The starting design was a 66-residue minibinder that laid two helices across the β-strands of its target, a DUF4440 domain-containing protein from Rhodobacterales. All structures here were predicted, and effects on binding were judged from those models rather than measured.

Target sequence: MALSGIEKLNVWQKAFSTGDTSEVANMLDEDYVFESTEGNNETKSEVLGWVAEGGHSIGDFKIYHEDDNVICGRHSYKQEGEPEWQVMFFARFENNKCKFWKVHGGVKN

Starting binder sequence: MTREEIRENLREAERLFRLYLRQTRERRRRRRENGEATAESEEFDRRVYQNIVEAYALTVRVIRRQ

This is the structural model for those sequences.
């Protein structure tokens, strides 16, 4: 059974907050690409590397659209000592594995 | 999702899109005014601008298909 969009975001939140990337790694295809707010592409191993450092959090989830192949929406992003960000994301799935995750955003201030 | 919720999501997406573009333009302007702009920082800001536009277009396309 496929996870809902909210459940997928909670998988990411667990990884961000604890540094335990085991669940999110199972959700990502081996060819996964993350495109950051700065437009840089990162591979699966690169993303899992910095997420494993922990100390981040996401919240304030809203799903604008979800189906078997696409989710998009917004969430907050917080790192200790930094301003809170508002992030909008678009993610593509095939066979229940995430192939692509693209974000844009900025500081809420 | 209701038509009203779709409209609200489109309005929010547009508001956030405009905010992110403004923040990028202001950062670039500030660097130029302070003599801090480099070829590297200009290329970085160009990529950020492109990413914001591309990500917004993807998002709006799927919201409108609902």
């Amino acid at each position: 059974m496929a996870l809902s969009g909210i459940e997928k975001l909670n998988v990411w939140q667990k990884a961000f907050s604890t540094g335990d990337t085991s669940e999110v790694a199972n959700m990502l295809d081996e060819d996964y690409v993350f495109e950051s707010t700065e437009g840089n592409n990162e591979t699966k191993s690169e993303v899992l590397g910095w997420v494993a450092e922990g100390g981040h959090s996401i919240g304030d989830f809203k799903i604008y659209h979800e189906d078997d192949n696409v989710i998009c929406g917004r969430h907050s992003y917080k790192q200790e000592g930094e301003p809170e960000w508002q992030v909008m994301f678009f993610a593509r799935f095939e066979n229940n594995k995430c192939k692509f995750w693209k974000v844009h955003g900025g500081v809420k201030n | 999702m209701t038509r009203e919720e779709i409209r609200e999501n489109l309005r929010e997406a547009e508001r956030l899109f405009r905010l992110y573009l403004r923040q990028t333009r202001e950062r670039r302007r500030r660097r130029r005014e302070n003599g801090e702009a480099t070829a590297e920082s200009e290329e970085f800001d160009r990529r950020v601008y492109q990413n914001i536009v591309e990500a917004y277009a993807l998002t709006v396309r799927v919201i409108r298909r609902q």

On the binder's first helix, Asn9 and Glu12 sat against target Tyr64, with Glu12 also forming a salt bridge to Arg74. Further along, Leu16, Tyr20 and Gln23 covered target Gln86, Met88 and the stretch from His104 to Val107.

The second helix began beside the target's Glu38 loop, which binder Phe44 and Val48 touched. Binder Asn51 hydrogen-bonded to the target's backbone and Lys102, and Glu54 paired with the same lysine. Binder Ala55, Leu58, Val62 and Ile63 then ran across target His104, Phe90, Cys72, His65 and Tyr64.

## Trial 1: V62A

Changing binder Val62 to alanine made the modelled interaction stronger. Near the end of the second helix, the valine had packed against target His65, Cys72 and Phe90. Alanine kept only His65 but added a hydrogen bond to it through the binder's backbone, suggesting that a smaller side chain let the helix end settle more closely. V62A was carried forward.

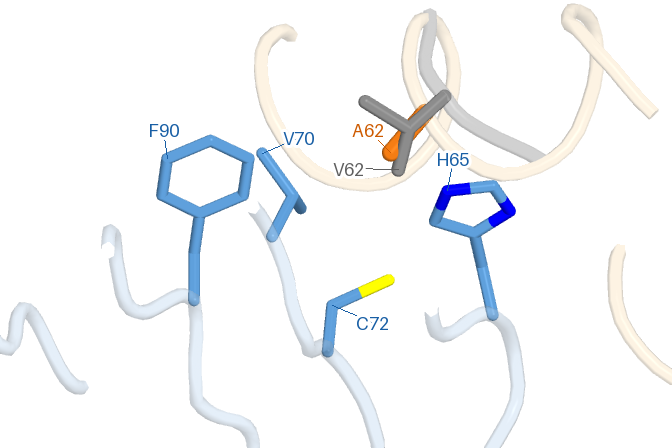
V62A near target His65, Val70, Cys72 and Phe90, with the old side chain in gray, the new one in orange and the target's residues in blue. These views use one predicted model apiece and draw its polar contacts as dashes; the text goes by what most predictions agree on, which may be fewer bonds.

## Trial 2: A13G

A13G, in the first helix, was predicted to be tolerated. Alanine and glycine both only grazed target Tyr64 and Met88, so the methyl group apparently contributed little. Binder Tyr20 stopped packing against target Gln86 at no evident cost. The best design so far kept its alanine.

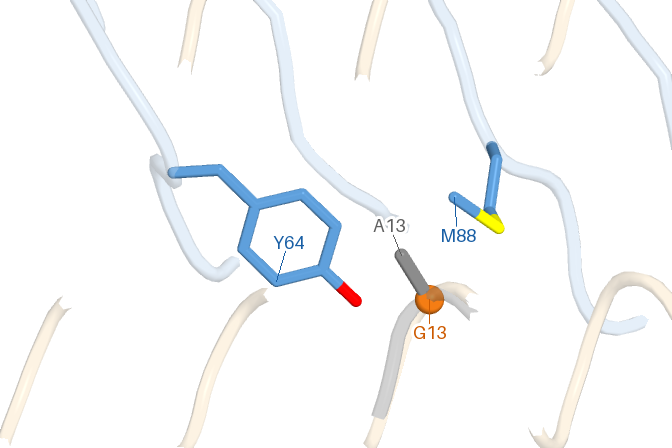
A13G beside target Tyr64 and Met88.

## Trial 3: N9D and L58Y

With N9D and L58Y together, the modelled interaction became much weaker. Binder Asp9 stayed against target Tyr64 and gained a salt bridge to Lys62, while Tyr58 kept the leucine's contact with target Phe90 but lost Lys102. The binder shifted, giving up Ala55's packing and Ala62's backbone hydrogen bond. The bulky tyrosine may have displaced the second helix, although neither change was tested alone. Both were dropped.

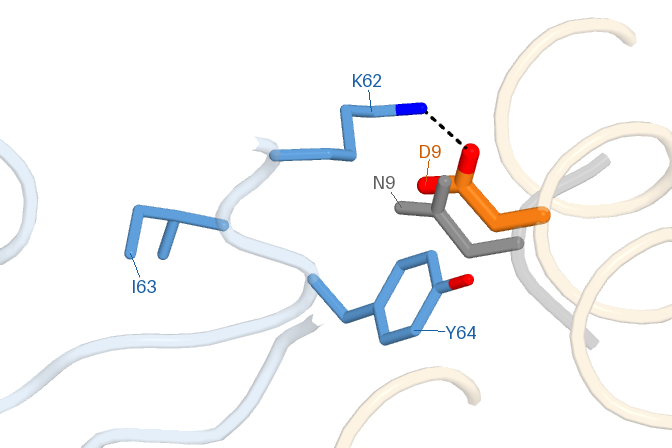
N9D beside target Lys62, Ile63 and Tyr64.

## Trial 4: L19Y and V48K

The pairing of L19Y with V48K was predicted to be damaging. In the first helix, Tyr19 packed against target Asn109, which leucine had hardly reached. In the second, Lys48 exchanged the valine's contact with target Glu38 for a hydrogen bond to the Gly105 backbone. Binder Gln23 also came away from target Gly106. The new contacts evidently did not cover the losses, and the pair was set aside.

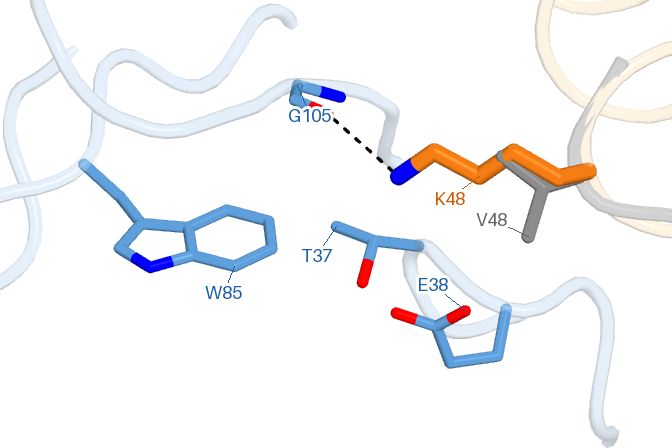
V48K among target Thr37, Glu38, Trp85 and Gly105.

## Trial 5: E12V

E12V weakened the modelled interaction severely. The binder's glutamate had packed against target Tyr64, hydrogen-bonded to it and formed a salt bridge with Arg74. A short, nonpolar valine can supply neither polar interaction, which probably explains why the variant could not be placed reliably on the target. Glu12 stayed.

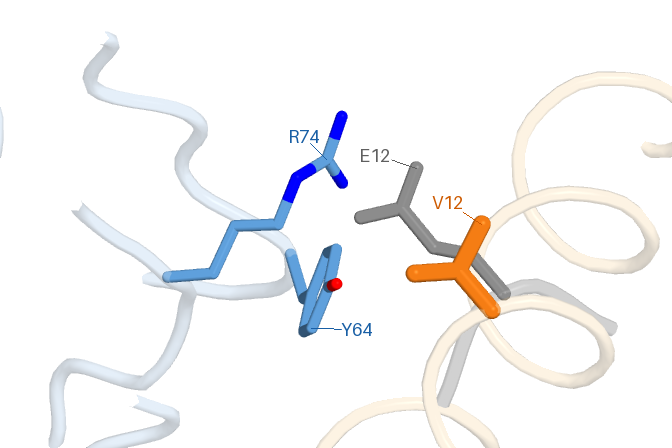
E12V with target Tyr64 and Arg74.

## Trial 6: V48L

Replacing binder Val48 with leucine gave a weaker modelled interaction. Leucine kept the contact with target Glu38 and added Thr37, while binder Arg47 gained a hydrogen bond to the target's Gly39 backbone. These gains do not explain the result, though a longer side chain may have fitted the loop less comfortably. Valine was retained.

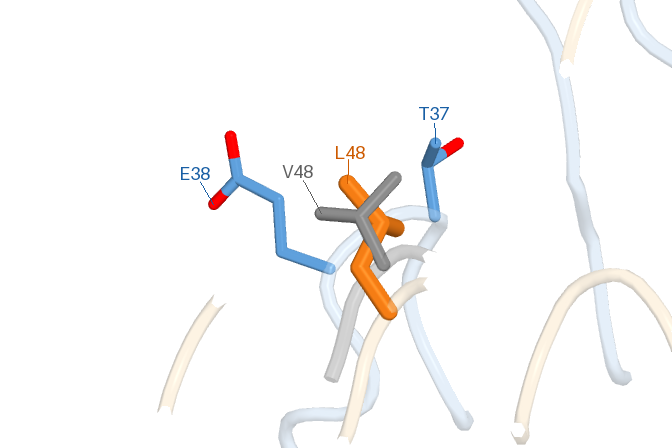
V48L against target Thr37 and Glu38.

## Trial 7: Q23M

Q23M was predicted to be damaging and was not kept. The glutamine, on the binder's first helix, had rested on target Gly106 and hydrogen-bonded to the Val107 backbone. Methionine packed against both residues but lost the bond. Satisfying that backbone group seems to have been worth more than the extra nonpolar contact.

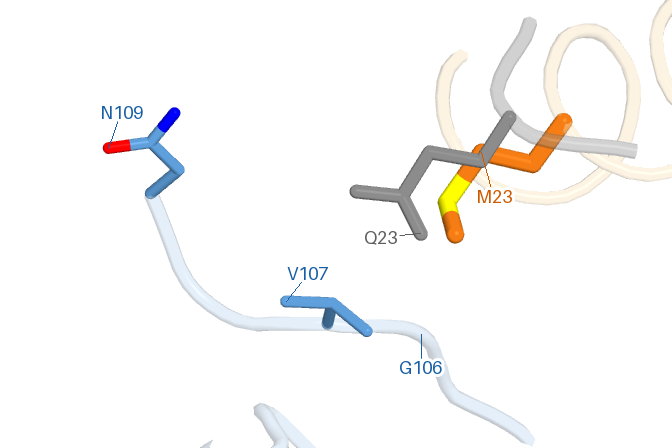
Q23M near target Gly106, Val107 and Asn109.

## Trial 8: E12Q

The modelled interaction weakened with E12Q. Glutamine still packed against target Tyr64 and hydrogen-bonded to both Tyr64 and Arg74, and binder Asn9 gained a bond to the Tyr64 backbone. The salt bridge, however, was gone. Because glutamine has nearly the shape of glutamate, this pointed to the negative charge itself as useful, with a neutral polar group only a partial substitute. The change was discarded.

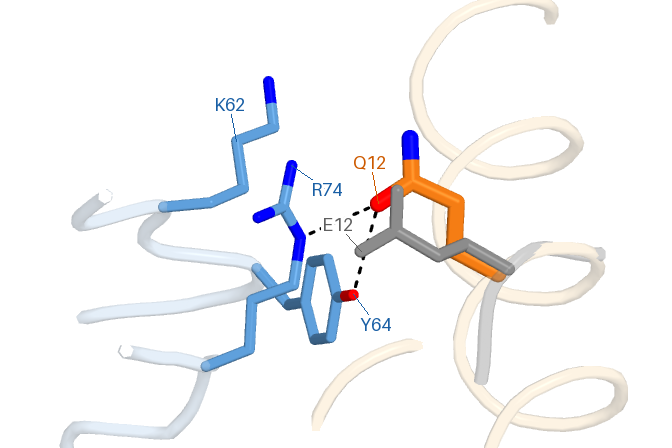
E12Q with target Lys62, Tyr64 and Arg74.

## Trial 9: T59V

T59V was predicted to be advantageous. The threonine in the binder's second helix had packed against target Cys72 alone, whereas valine also reached Tyr64 and Met88. The swap replaces a hydroxyl with a methyl at almost constant size, which plausibly suited this nonpolar patch.

The surroundings adjusted too. Binder Tyr20 gained hydrogen bonds to the backbone of target Met88 and His104 while losing its packing on Gln86. Binder Leu16 moved from Met88 to Arg74, and Ala55 left His104. The best design so far now carried V62A and T59V.

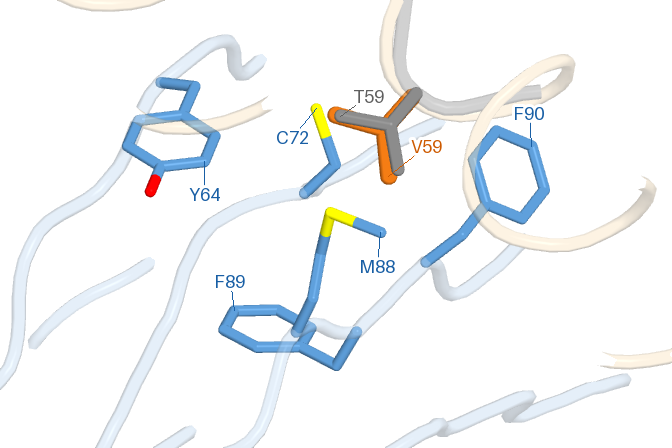
T59V among target Tyr64, Cys72, Met88, Phe89 and Phe90.

## Trial 10: N9F and I63V

Combining N9F with I63V was predicted to be highly damaging. Binder Asn9 and Ile63 had both packed against target Tyr64, one from each helix, and Asn9 had also hydrogen-bonded to target Lys62. Phenylalanine adds bulk and cannot make that bond, while valine shortens the reach toward Tyr64. No dependable binding arrangement emerged, so the cause could not be assigned to either change. Neither was kept.

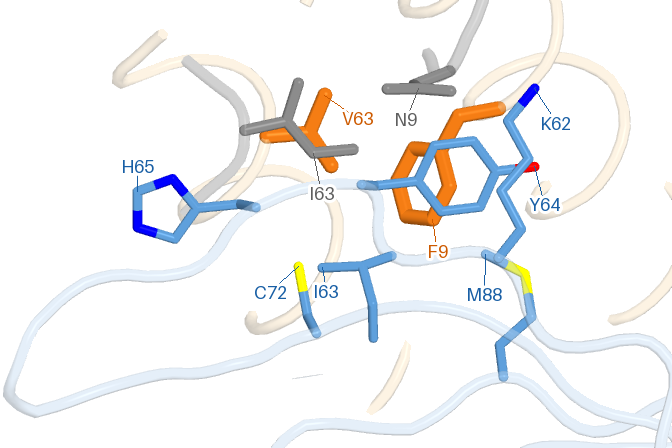
N9F and I63V with target Lys62, Ile63, Tyr64, His65, Cys72 and Met88.

## Trial 11: V48K

On its own, V48K made the modelled interaction weaker. In the best design so far, valine only brushed target Thr37, Glu38 and His104. Lysine packed against Thr37 but formed no salt bridge with Glu38. Meanwhile binder Asn51 lost hydrogen bonds to target Thr37 and His104, and Tyr20 lost its bond to the His104 backbone. As leucine had also fared poorly, the position seemed to favor a compact residue, and valine remained.

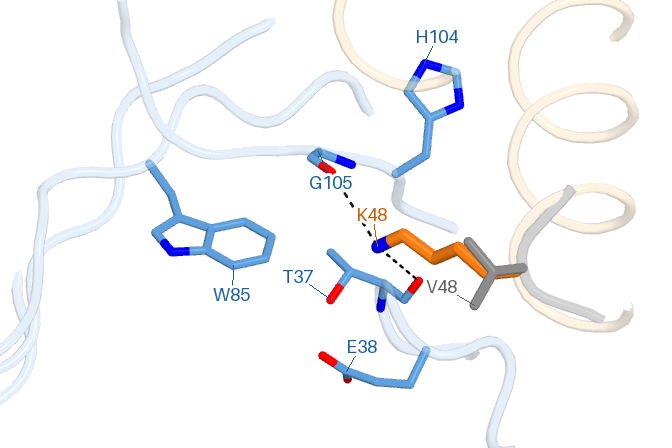
V48K with target Thr37, Glu38, Trp85, His104 and Gly105.

## Trial 12: Y20L

A far weaker modelled interaction followed Y20L. The binder's tyrosine had hydrogen-bonded to the backbone of target Gln86, Met88 and His104 while packing on Met88 and His104 through Gly106. Leucine kept only the packing on the latter stretch, and binder Glu12 lost its bond to target Tyr64. Small gains by binder Asn9, Leu16 and Gln66 did not compensate. The site appeared to need the reach and hydroxyl of tyrosine, which was retained.

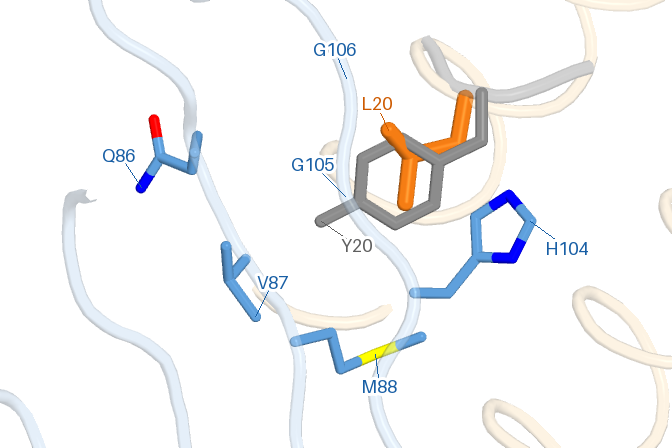
Y20L among target Gln86, Val87, Met88, His104, Gly105 and Gly106.

## Trial 13: Y56D

Y56D left the modelled interaction about the same. Tyrosine had packed against target Met88 from the second helix, whereas aspartate merely grazed His104. Binder Tyr20 also lost its hold on Met88, but Ala13 and Leu16 took up contact with that residue, perhaps making good the loss. With no predicted gain, the change was not adopted.

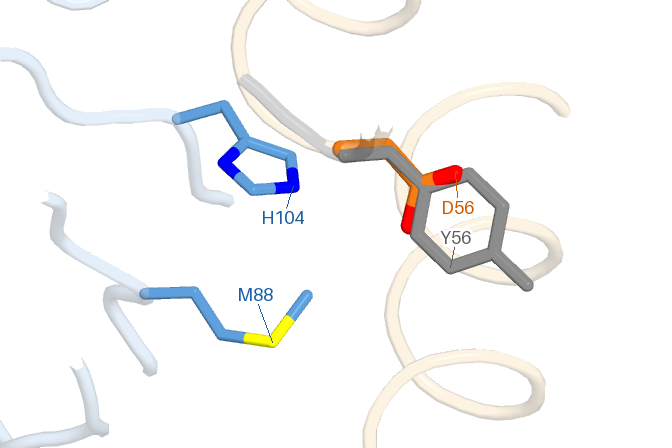
Y56D near target Met88 and His104.

## Trial 14: E54W

E54W was predicted to be damaging. The binder's glutamate had formed a salt bridge with target Lys102, despite lying near the like-charged Glu35. Tryptophan removed both the attraction and the repulsion and scarcely touched the lysine. Hydrogen bonds from binder Tyr20 and Asn51 to target His104 also disappeared, as did Tyr20's bond to Met88, so the cost may have extended beyond the salt bridge. Glu54 stayed.

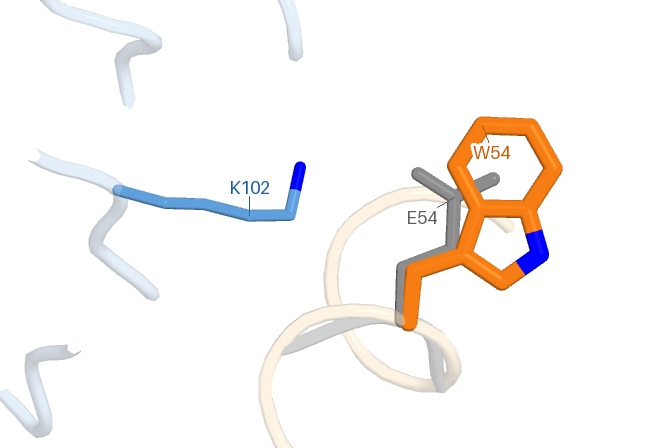
E54W beside target Lys102.

## Trial 15: E8Q and Y56I

Together, E8Q and Y56I made the modelled interaction much weaker. Binder Glu8 had only skimmed target Lys62, and Tyr56 had packed against Met88. The variant had no trustworthy placement on the target, which those modest contacts do not explain, especially as aspartate had been tolerated at position 56. The β-branched isoleucine might have suited the helix poorly, but neither change was isolated. Both were dropped.

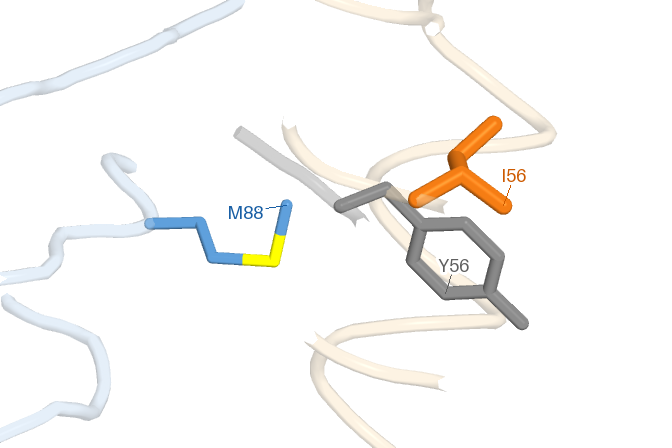
Y56I beside target Met88, with the variant laid onto the earlier design's pose.

## Trial 16: E12D and A55I

With E12D and A55I, the modelled interaction grew stronger. Binder Asp12, although shorter than glutamate, preserved the hydrogen bond to target Tyr64, the salt bridge to Arg74 and the packing on both. Ala55 had touched only target Lys102, whereas isoleucine also reached Met88, Phe89 and Val103.

Binder Asn9 and Ala13 gained contacts with target Tyr64, while Tyr56 left Met88 and Arg15 came near the like-charged Arg74. Filling space over the strands while preserving the charge pair is a plausible explanation, but neither change can be credited separately. Both joined the best design so far.

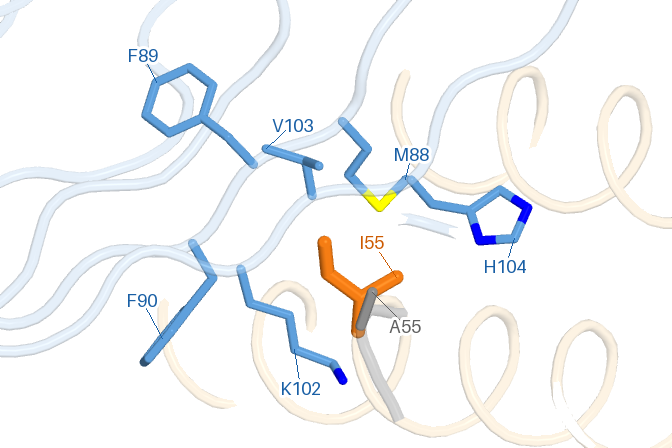
A55I among target Met88, Phe89, Phe90, Lys102, Val103 and His104.

## Trial 17: N51S

N51S was predicted to be tolerated. Serine kept the asparagine's hydrogen bonds to target Lys102, His104 and the Thr37 backbone, but lost the bond to Val103 and the packing on Thr37 and His104. Binder Glu54 lost its salt bridge, while Arg47 gained a bond to the target's Glu38 backbone and Ile55 reached His104. A smaller polar residue apparently preserved enough of the network, but offered no advantage, so Asn51 stayed.

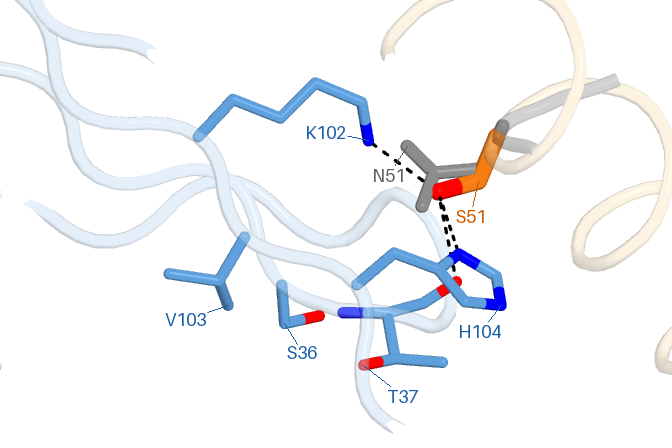
N51S with target Ser36, Thr37, Lys102, Val103 and His104.

## Trial 18: R65S

The modelled interaction was essentially unchanged by R65S. At the end of the binder's second helix, arginine had only glancing contact with target Asp67 and Val70, and serine had just as little with His65. The position seemed peripheral, and the change was not carried forward.

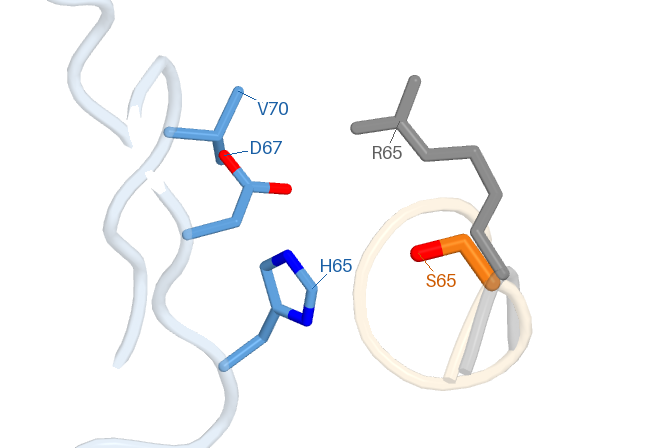
R65S near target His65, Asp67 and Val70.

## Trial 19: E8R

Reversing a charge with E8R was predicted to be tolerated. Binder Glu8 had no consistent contact with the target, and arginine brought a positive charge near target Lys62 without evident penalty. Exposed, flexible side chains can probably avoid much of such repulsion. Glu8 was left in place.

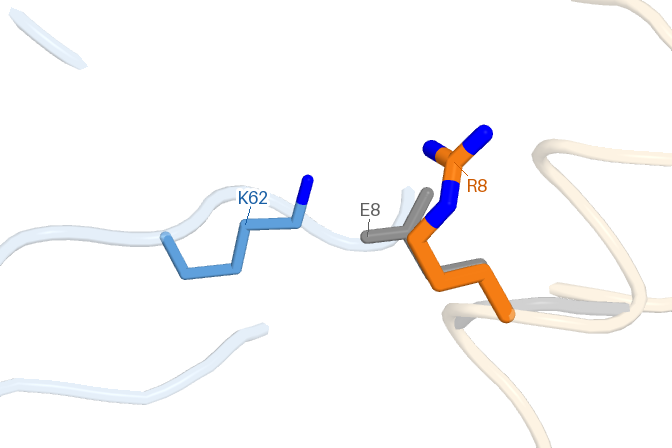
E8R beside target Lys62.

## The resulting design

The best design overall came from trial 16 and carried E12D, A55I, T59V and V62A. Its modelled interaction was far stronger than that of the starting design, and its interface was predicted with confidence.

Final binder sequence: MTREEIRENLRDAERLFRLYLRQTRERRRRRRENGEATAESEEFDRRVYQNIVEIYALVVRAIRRQ

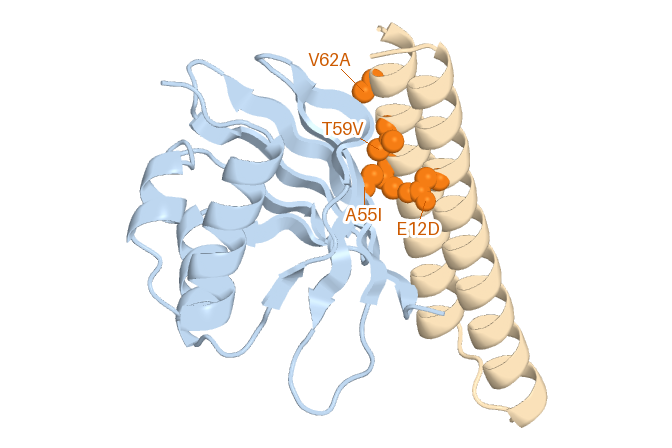
The whole final complex, with the target in pale blue, the binder in pale orange and the side chains that differ from the start as orange spheres.

## What the predictions favor

On the binder's first helix, the predictions favor an acidic residue at position 12, facing target Tyr64 and Arg74, and a tyrosine at 20 that both packs and bonds to the target's backbone. Nonpolar replacements at these positions were the most damaging single changes. At 23, they favor a side chain able to hydrogen-bond to the backbone of target Val107.

On the second helix, they favor aliphatic side chains sized to the surface around target Tyr64, Cys72, Met88 and Phe90: valine at 59, a small alanine at 62 and probably isoleucine at 55, which was tested only alongside E12D. Position 51 suits a small polar residue, asparagine or serine, bonding to target Thr37, Lys102 and His104. Glutamate is preferred to tryptophan at 54, and valine to leucine or lysine at 48.

Binder positions 8, 13, 56 and 65 each accepted a substitution without gain, though 8 and 56 fared badly when changed together. Asn9, Leu58 and Ile63 are best preserved for now, with the caveat that they were changed only in pairs. Above all, the predictions argue against giving up the charge pair with target Arg74 or the hydrogen bonds to the target's backbone for nonpolar contact alone, and against longer side chains beside the Glu38 loop.